The site on the sulfur reduction protein DsrE from Sulfobacillus poses a chemical problem: it mixes acidic and polar side chains with exposed backbone and a few nonpolar groups. A binder has to cover this surface while replacing the hydrogen bonds it takes away from water.

Target sequence: MAKLLVLIVSGPNDPAKVKAGLGFSIVSQQSEQVDDVKICFFADGVEVLAPGAIQPFESLIHKVQELGIFTMACQLHAEQKHLDDVIRKEQPTIDLHYVGEDLVKALTEGYQFVSF

Starting binder, a 65-residue miniprotein: DKSFFKSELSRLKFRRNLGQMNHIQMKVFLSLQKVSPEIREKLEEILESEEDTSKIIESVLEELS

Modelled complex:
Amino acid sequence: MAKLLVLIVSGPNDPAKVKAGLGFSIVSQQSEQVDDVKICFFADGVEVLAPGAIQPFESLIHKVQELGIFTMACQLHAEQKHLDDVIRKEQPTIDLHYVGEDLVKALTEGYQFVSF
Amino acid sequence: DKSFFKSELSRLKFRRNLGQMNHIQMKVFLSLQKVSPEIREKLEEILESEEDTSKIIESVLEELS
């Protein structure tokens, strides 16, 4: 059965893509054909998690949390955008770290990558 | 619905999700589950009384089964 890693690379200025990625993660987690779903906010996608930007996505993120979907965000991109401290403070359920090795590991474990 | 887990697959996914979480993530995740007040009280007791993540997961799964 499938294992998915959903990369959210679009930022809050493209809300349709961000919502599509979160919505697909929710549908996939509930599918009998999918063993595991992980979400990674990556590149511009880390901006979604900032105060003032997150509001259009809060209901979808709440559902993601309710379903227990493992959610991480790239610390490197957050640092480059000066968002790492505020994301760590405001989003304690999102695993903010240097995700590069985790993404490579997921690839070798057979996760299929889908980006939005 | 009388059964919390709809299938063995849903139970295994739930277990896998818990196994990836730290204590804060577990607390938030479990607080969002729709369970009876009696079950909620038991889940809160498990999280307060047990430090071992593996034991927390086993106790939660037993309570929800």
């Amino acid at each position: 059965m499938a294992k998915l890693l959903v990369l959210i690379v679009s930022g809050p200025n493209d809300p349709a893509k961000v919502k599509a990625g979160l919505g697909f993660s929710i549908v996939s987690q509930q599918s009998e054909q999918v063993d595991d779903v992980k979400i990674c906010f990556f590149a511009d996608g880390v901006e979604v998690l900032a105060p003032g930007a997150i509001q259009p996505f809060e209901s979808l993120i709440h559902k993601v949390q309710e379903l227990g979907i493992f959610t991480m965000a790239c610390q490197l991109h957050a640092e480059q955008k000066h968002l790492d401290d505020v994301i760590r403070k405001e989003q304690p359920t999102i695993d903010l770290h240097y995700v590069g090795e985790d993404l490579v590991k997921a690839l070798t474990e057979g996760y299929q990558f889908v980006s939005f | 619905d009388k059964s919390f887990f709809k299938s063995e697959l849903s139970r295994l996914k739930f277990r896998r999700n818990l196994g990836q979480m730290n204590h804060i993530q577990m607390k938030v995740f479990l607080s969002l589950q729709k369970v009876s007040p009696e079950i909620r009280e038991k889940l809160e007791e498990i999280l307060e009384s047990e430090e071992d993540t593996s034991k927390i997961i086993e106790s939660v799964l037993e309570e929800l089964s």

The binder meets the site mainly through its first two helices. Each design is made from, and compared with, the best one so far, called the reference. All structures and changes in binding are computed predictions, not measurements.

Does K13M strengthen the binder's hold on the target?

Prediction: No, binding gets far weaker, and no reliable bound arrangement emerges. Lys13, in the binder's first helix, hydrogen-bonds to the backbone of target Gln29, Ser31 and Val34 and rests against Asp35. Methionine has similar reach but no ammonium group, so it probably leaves those backbone carbonyls without a donor.

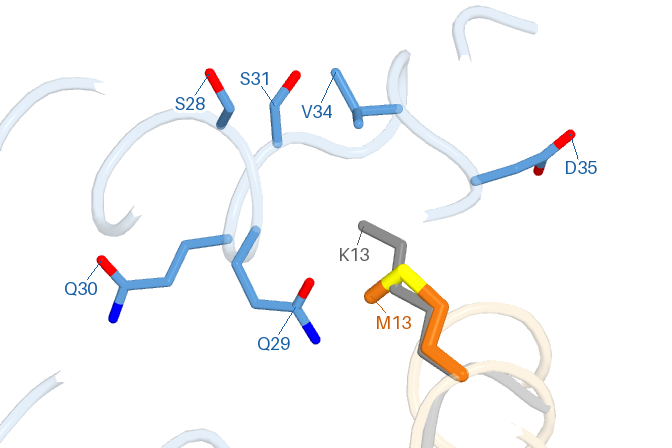
K13M on the earlier pose, with the old side chain gray, the new one orange and target residues, including Gln29, Ser31, Val34 and Asp35, blue. Here and below, any dashes link polar atoms that lie close in one sampled model; the text goes by what most predictions agree on, which may be fewer bonds.

Would R16V+F29N help or hurt the interaction?

Prediction: Hurt, severely, leaving the binder's placement uncertain. Its first-helix Arg16 hydrogen-bonds to the backbone of target Asp35 and touches Asp36, while its second-helix Phe29 covers target Glu66, Leu67 and Gly68. Both replacements are smaller, and their effects cannot be separated here.

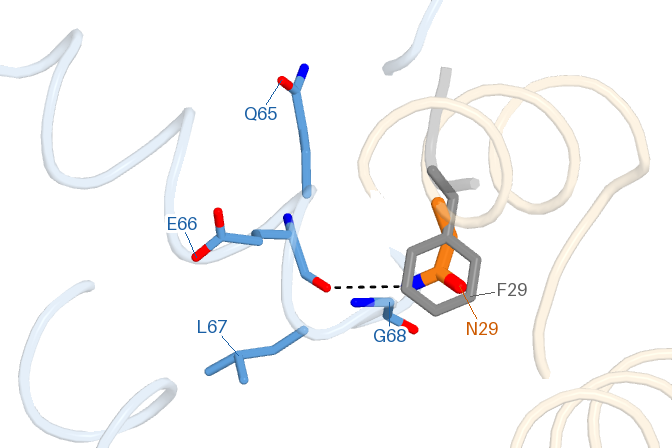
F29N beside target Gln65, Glu66, Leu67 and Gly68.

Does F29L impair binding?

Prediction: Yes, greatly, and no dependable complex is found. Leucine keeps binder position 29 nonpolar, which suggests that covering target Glu66 through Gly68 also takes the size or flatness of the ring.

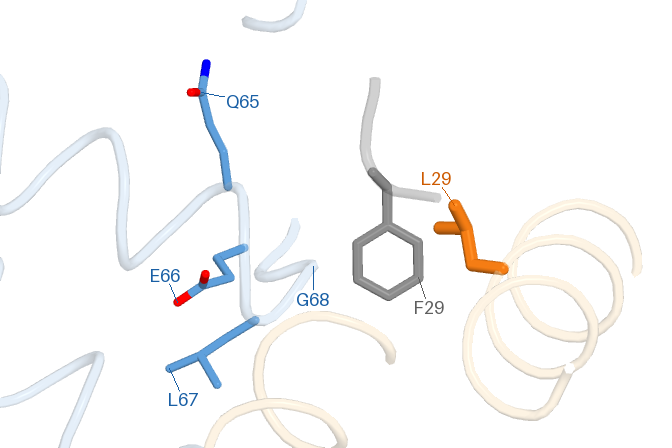
F29L on the earlier pose, near target Gln65 through Gly68.

Does binding rise after V28Y?

Prediction: Yes, it rises. Val28, in the binder's second helix, touches only target Thr93. Tyrosine keeps that contact and extends to Gln65, plausibly helping by covering more surface with a ring whose hydroxyl suits polar neighbours. This design becomes the reference.

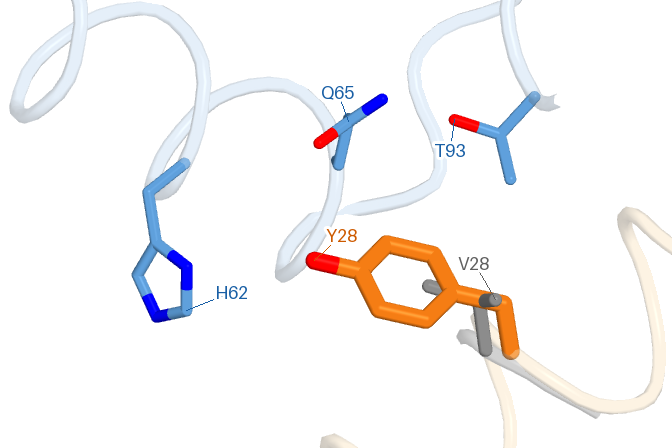
V28Y with target His62, Gln65 and Thr93.

Does E62K strengthen the hold on the target?

Prediction: No, binding stays roughly where it was. Position 62, in the binder's fourth helix, makes no lasting target contact with either charge, which probably explains the indifference. The reference keeps glutamate.

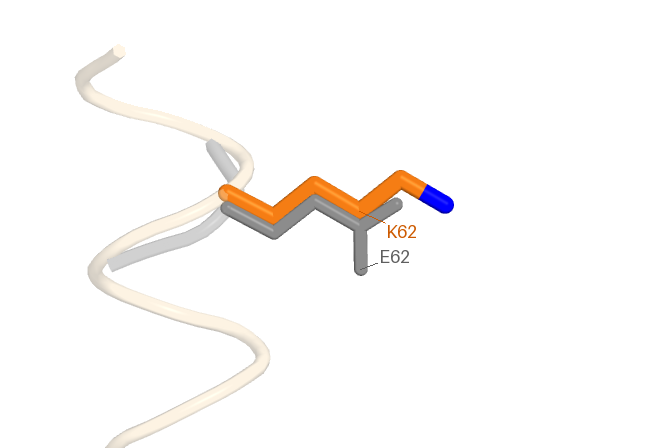
E62K, with no target residue near enough to draw.

Would L32G+K34P help or hurt?

Prediction: Hurt, badly, with no convincing docking. Leu32, in the binder's second helix, lies against target Gln65 and Glu66, whereas Lys34, in the following loop, has no steady partner. Glycine removes a packing side chain and proline constrains the backbone, so either could be responsible.

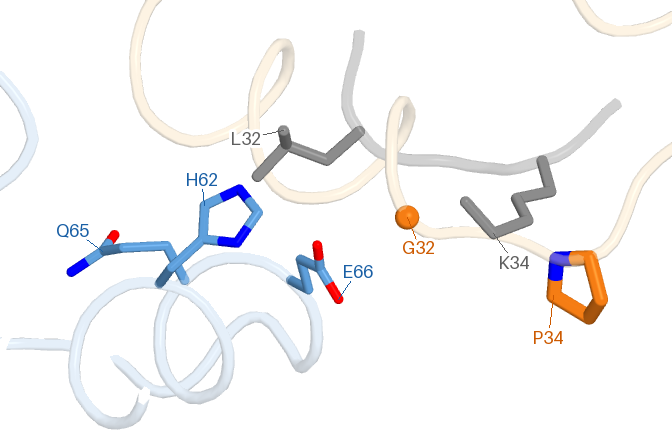
L32G+K34P near target His62, Gln65 and Glu66.

Does R16L+L32F impair binding?

Prediction: Yes, binding is impaired. Binder Phe32 adds target His62 to the contacts leucine made, but Leu16 loses arginine's contact with Asp36, and the binder shifts. Its Arg15 now pairs with target Asp36, while its Leu9 leaves Met1 and Glu32 and its Lys13 loses the Gln29 backbone. Neither swap can be blamed alone.

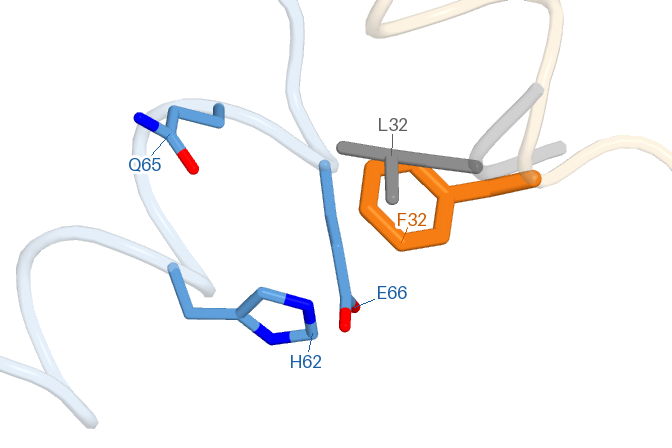
L32F with target His62, Gln65 and Glu66.

Does binding rise after F29H?

Prediction: No, it falls steeply, and the binder finds no settled position. Histidine is flat and aromatic, but smaller and more polar than the phenylalanine lying on target Glu66 and Gly68. Evidently a ring alone is not enough.

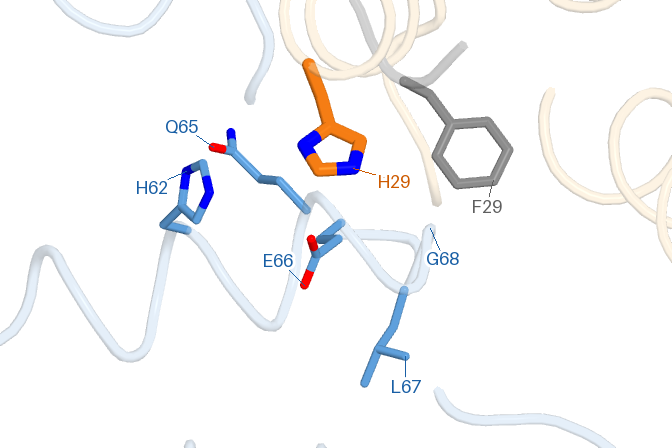
F29H on the earlier pose, near target His62 and Gln65 through Gly68.

Does K34Y strengthen the binder's grip?

Prediction: No, binding gets much weaker, with no trustworthy complex. The binder's Lys34 has no persistent target contact, so contacts do not explain this. An effect on the loop's shape, or the loss of positive charge near target Glu66, is possible.

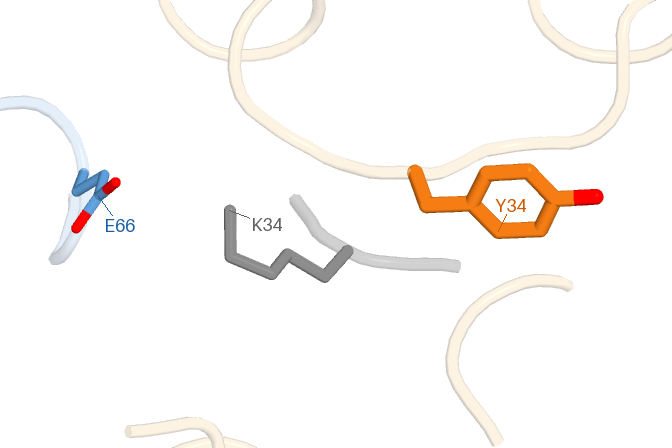
K34Y near target Glu66.

Would M21I help or hurt the interaction?

Prediction: Hurt, greatly, leaving the docking unresolved. Met21, in the loop between the binder's first two helices, rests on target Gly68. Glycine has no side chain, and slender, flexible methionine may settle against its backbone in a way that branched isoleucine cannot.

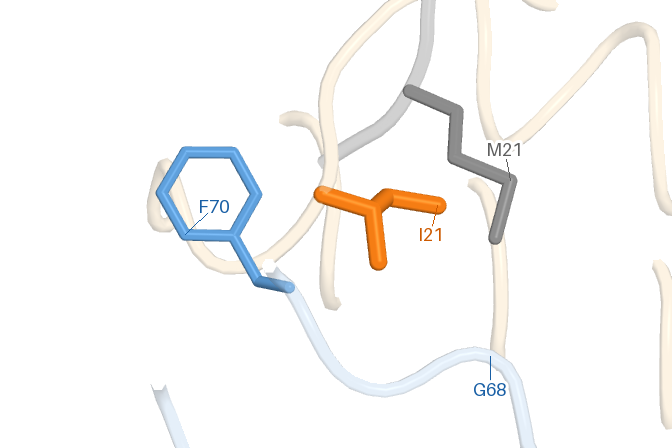
M21I beside target Gly68 and Phe70.

Does F4Y+Q20R impair binding?

Prediction: No, it improves binding. In the binder's first helix, Gln20 hydrogen-bonds to target Lys38 and touches Phe70. Arginine keeps the Phe70 contact and forms a salt bridge with Asp36, despite bringing its charge close to Lys38. Binder Gln25 also gains a hydrogen bond to target Asp95, while Asn17 loses one to the Leu67 backbone. Binder position 4 makes no steady contact before or after, so Arg20 is the likelier cause, though it is not tested alone. Both swaps enter the reference.

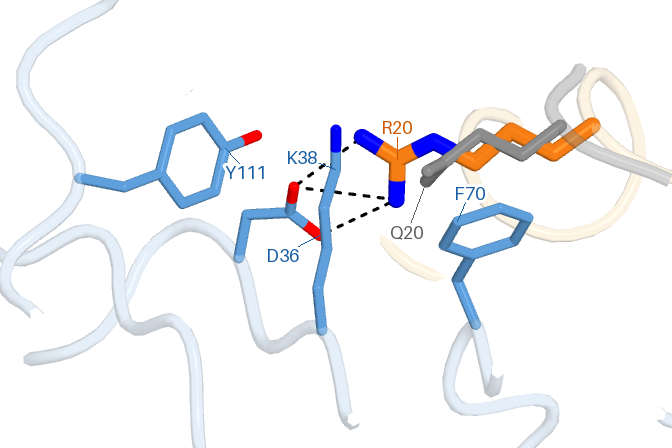
Q20R with target Asp36, Lys38, Phe70 and Tyr111.

Does binding rise after R16K?

Prediction: No, it stays about level. Binder Lys16 still lies against target Asp36 but lacks arginine's hydrogen bond to the Asp35 backbone. A long, positive side chain may matter more here than that particular bond. The reference keeps arginine.

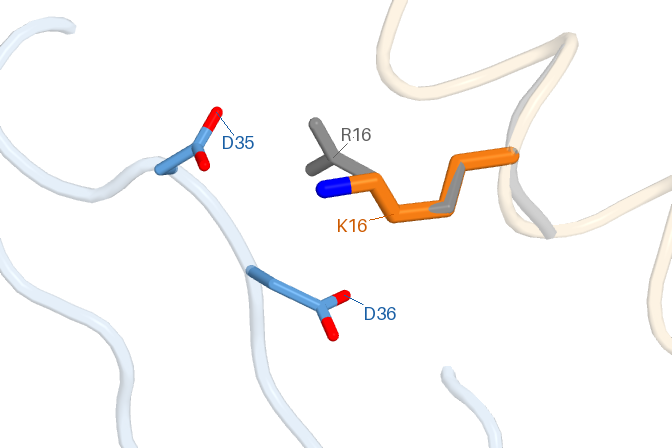
R16K beside target Asp35 and Asp36.

Does F29S strengthen the hold on the target?

Prediction: No, binding gets far weaker, and no clear bound position appears. Small, polar serine presumably uncovers target Glu66 and Gly68, again pointing to a need for a broad nonpolar face at binder position 29.

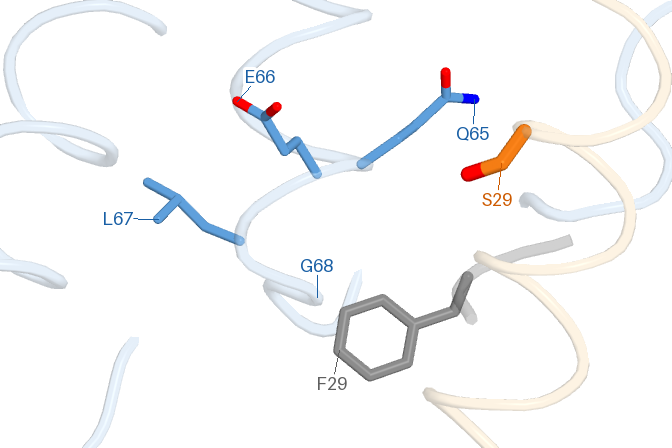
F29S on the earlier pose, near target Gln65 through Gly68.

Would L12K help or hurt?

Prediction: Help. Leu12, in the binder's first helix, has no steady partner, whereas lysine forms a salt bridge with target Asp35. Binder Arg16 also gains a salt bridge with Asp36, Ser7 hydrogen-bonds to target Glu32, and Gln25 trades the backbone of target Thr93 for that of Pro92. The added charge appears to complement the adjacent aspartates, and this design becomes the reference.

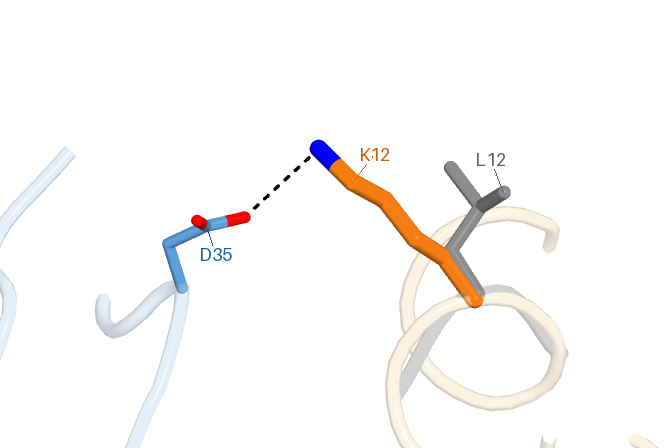
L12K with target Asp35.

Does S7R impair binding?

Prediction: Yes, heavily. Ser7, just before the binder's first helix, hydrogen-bonds to target Glu32, but arginine finds no lasting partner. Binder Leu9 moves from target Met1 and Glu32 to Gln29, and Arg16 loses its salt bridge with Asp35. New contacts, including binder Glu8 with target Lys63, do not compensate. Arginine's bulk may unseat this end of the helix.

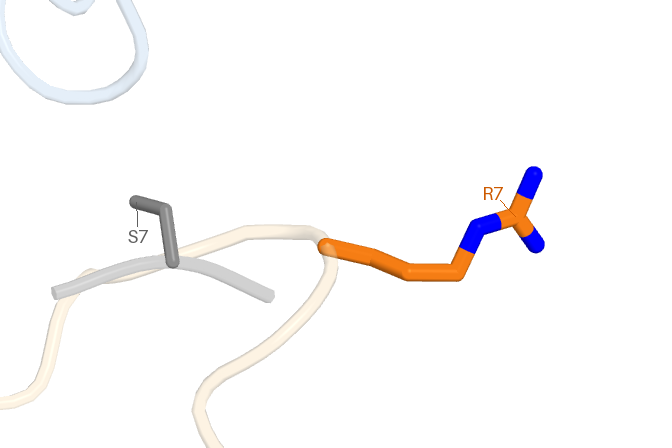
S7R, with the old binder laid onto the new pose and no target residue near enough to draw.

Does binding rise after R20T+Y28L?

Prediction: No, it falls sharply. Binder Thr20 still touches target Phe70 but gives up the Asp36 salt bridge. Binder Leu28 only grazes target Thr93 and loses both the packing and the hydrogen bond that tyrosine now makes with Gln65. Both shorter side chains shed contacts, and their shares of the loss are unknown.

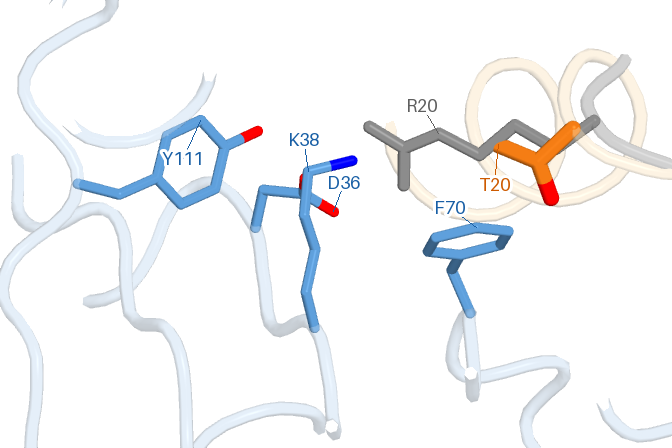
R20T with target Asp36, Lys38, Phe70 and Tyr111.

Does M21R strengthen the binder's grip?

Prediction: No, binding gets much weaker, with no credible docked structure. Arginine is long and flexible like methionine, but brings a bulky charged tip to the contact with target Gly68. Taken with M21I, this suggests that binder position 21 needs a side chain both slim and neutral.

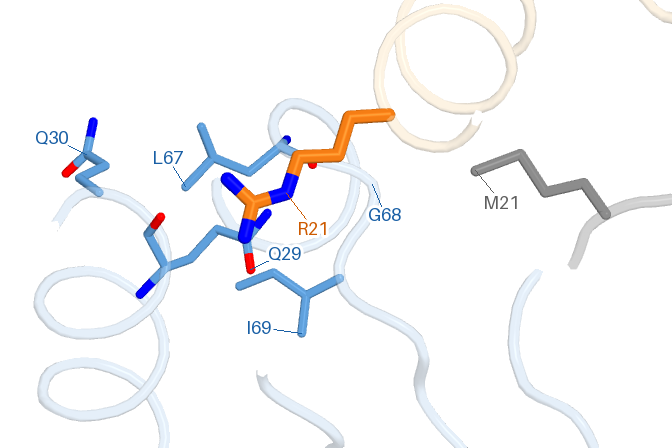
M21R on the earlier pose, near target Gln29, Gln30 and Leu67 through Ile69.

Would R20Y help or hurt the interaction?

Prediction: Hurt. Binder Tyr20 hydrogen-bonds to target Asp36 and lies against Lys38 and Phe70, removing the like-charge encounter but also the salt bridge. Binder Asn17 regains the target's Leu67 backbone, while Arg16 loses its salt bridge with Asp35 and Gln25 its bond to Pro92. Pairing a charge with Asp36 seems worth the proximity to Lys38.

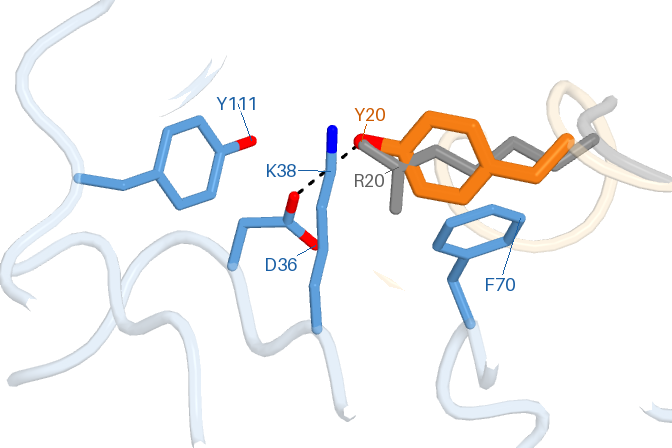
R20Y with target Asp36, Lys38, Phe70 and Tyr111.

Does F29I impair binding?

Prediction: Yes, binding is impaired, though less than with the other swaps here. Binder Ile29 touches target Gln65 and Thr93 instead of Glu66 and Gly68, and neighbouring Tyr28 loses its hold on Gln65. Binder Phe14 picks up target Leu67, but isoleucine apparently cannot fill the ring's role.

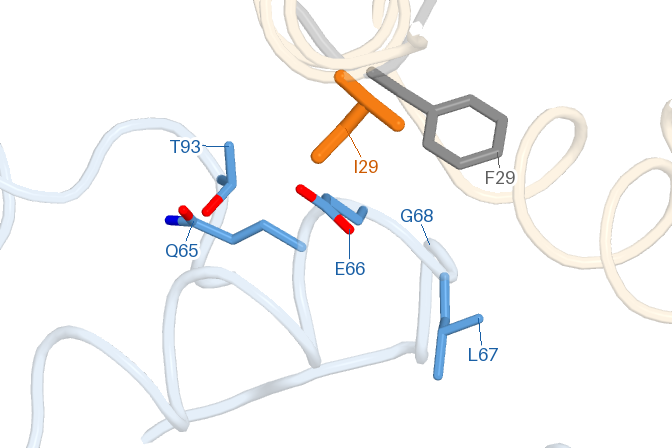
F29I with target Gln65 through Gly68 and Thr93.

The best design overall carries F4Y+L12K+Q20R+V28Y and is predicted to bind far better than the starting binder, with a confidently modelled interface.

Final sequence: DKSYFKSELSRKKFRRNLGRMNHIQMKYFLSLQKVSPEIREKLEEILESEEDTSKIIESVLEELS

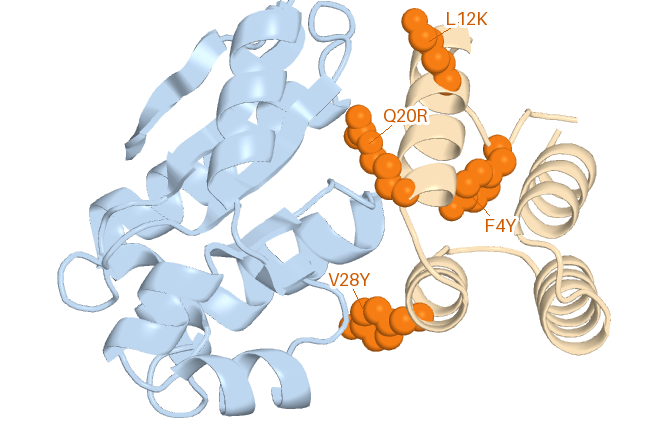
The whole final complex, with the target pale blue, the binder pale orange and the side chains that differ from the start as orange spheres.

For this target, the predictions favor a positively charged face on the binder's first helix. Lys13 donates hydrogen bonds to the target backbone, while Lys12, Arg16 and Arg20 pair with target Asp35 and Asp36. Lysine also serves at position 16, at least before Lys12 is added. Charge needs a reachable partner: it makes little difference at position 62, and at position 7 small, polar serine is much preferred to arginine.

The rest of the modelled interface depends largely on shape. The predictions favor slender methionine at binder position 21 and phenylalanine at 29, both over target Gly68, and tyrosine at 28 to span target Gln65 and Thr93. Binder Leu9 and Leu32 add packing, and Asn17, Gln25 and Gln33 add hydrogen bonds, though none of these is tested alone.

The predictions argue against removing the charge at binder positions 13 or 20, putting a branched or charged side chain at 21, and using anything smaller or more polar than phenylalanine at 29. They also favor keeping Lys34, which shows that a residue can matter without steadily touching the target.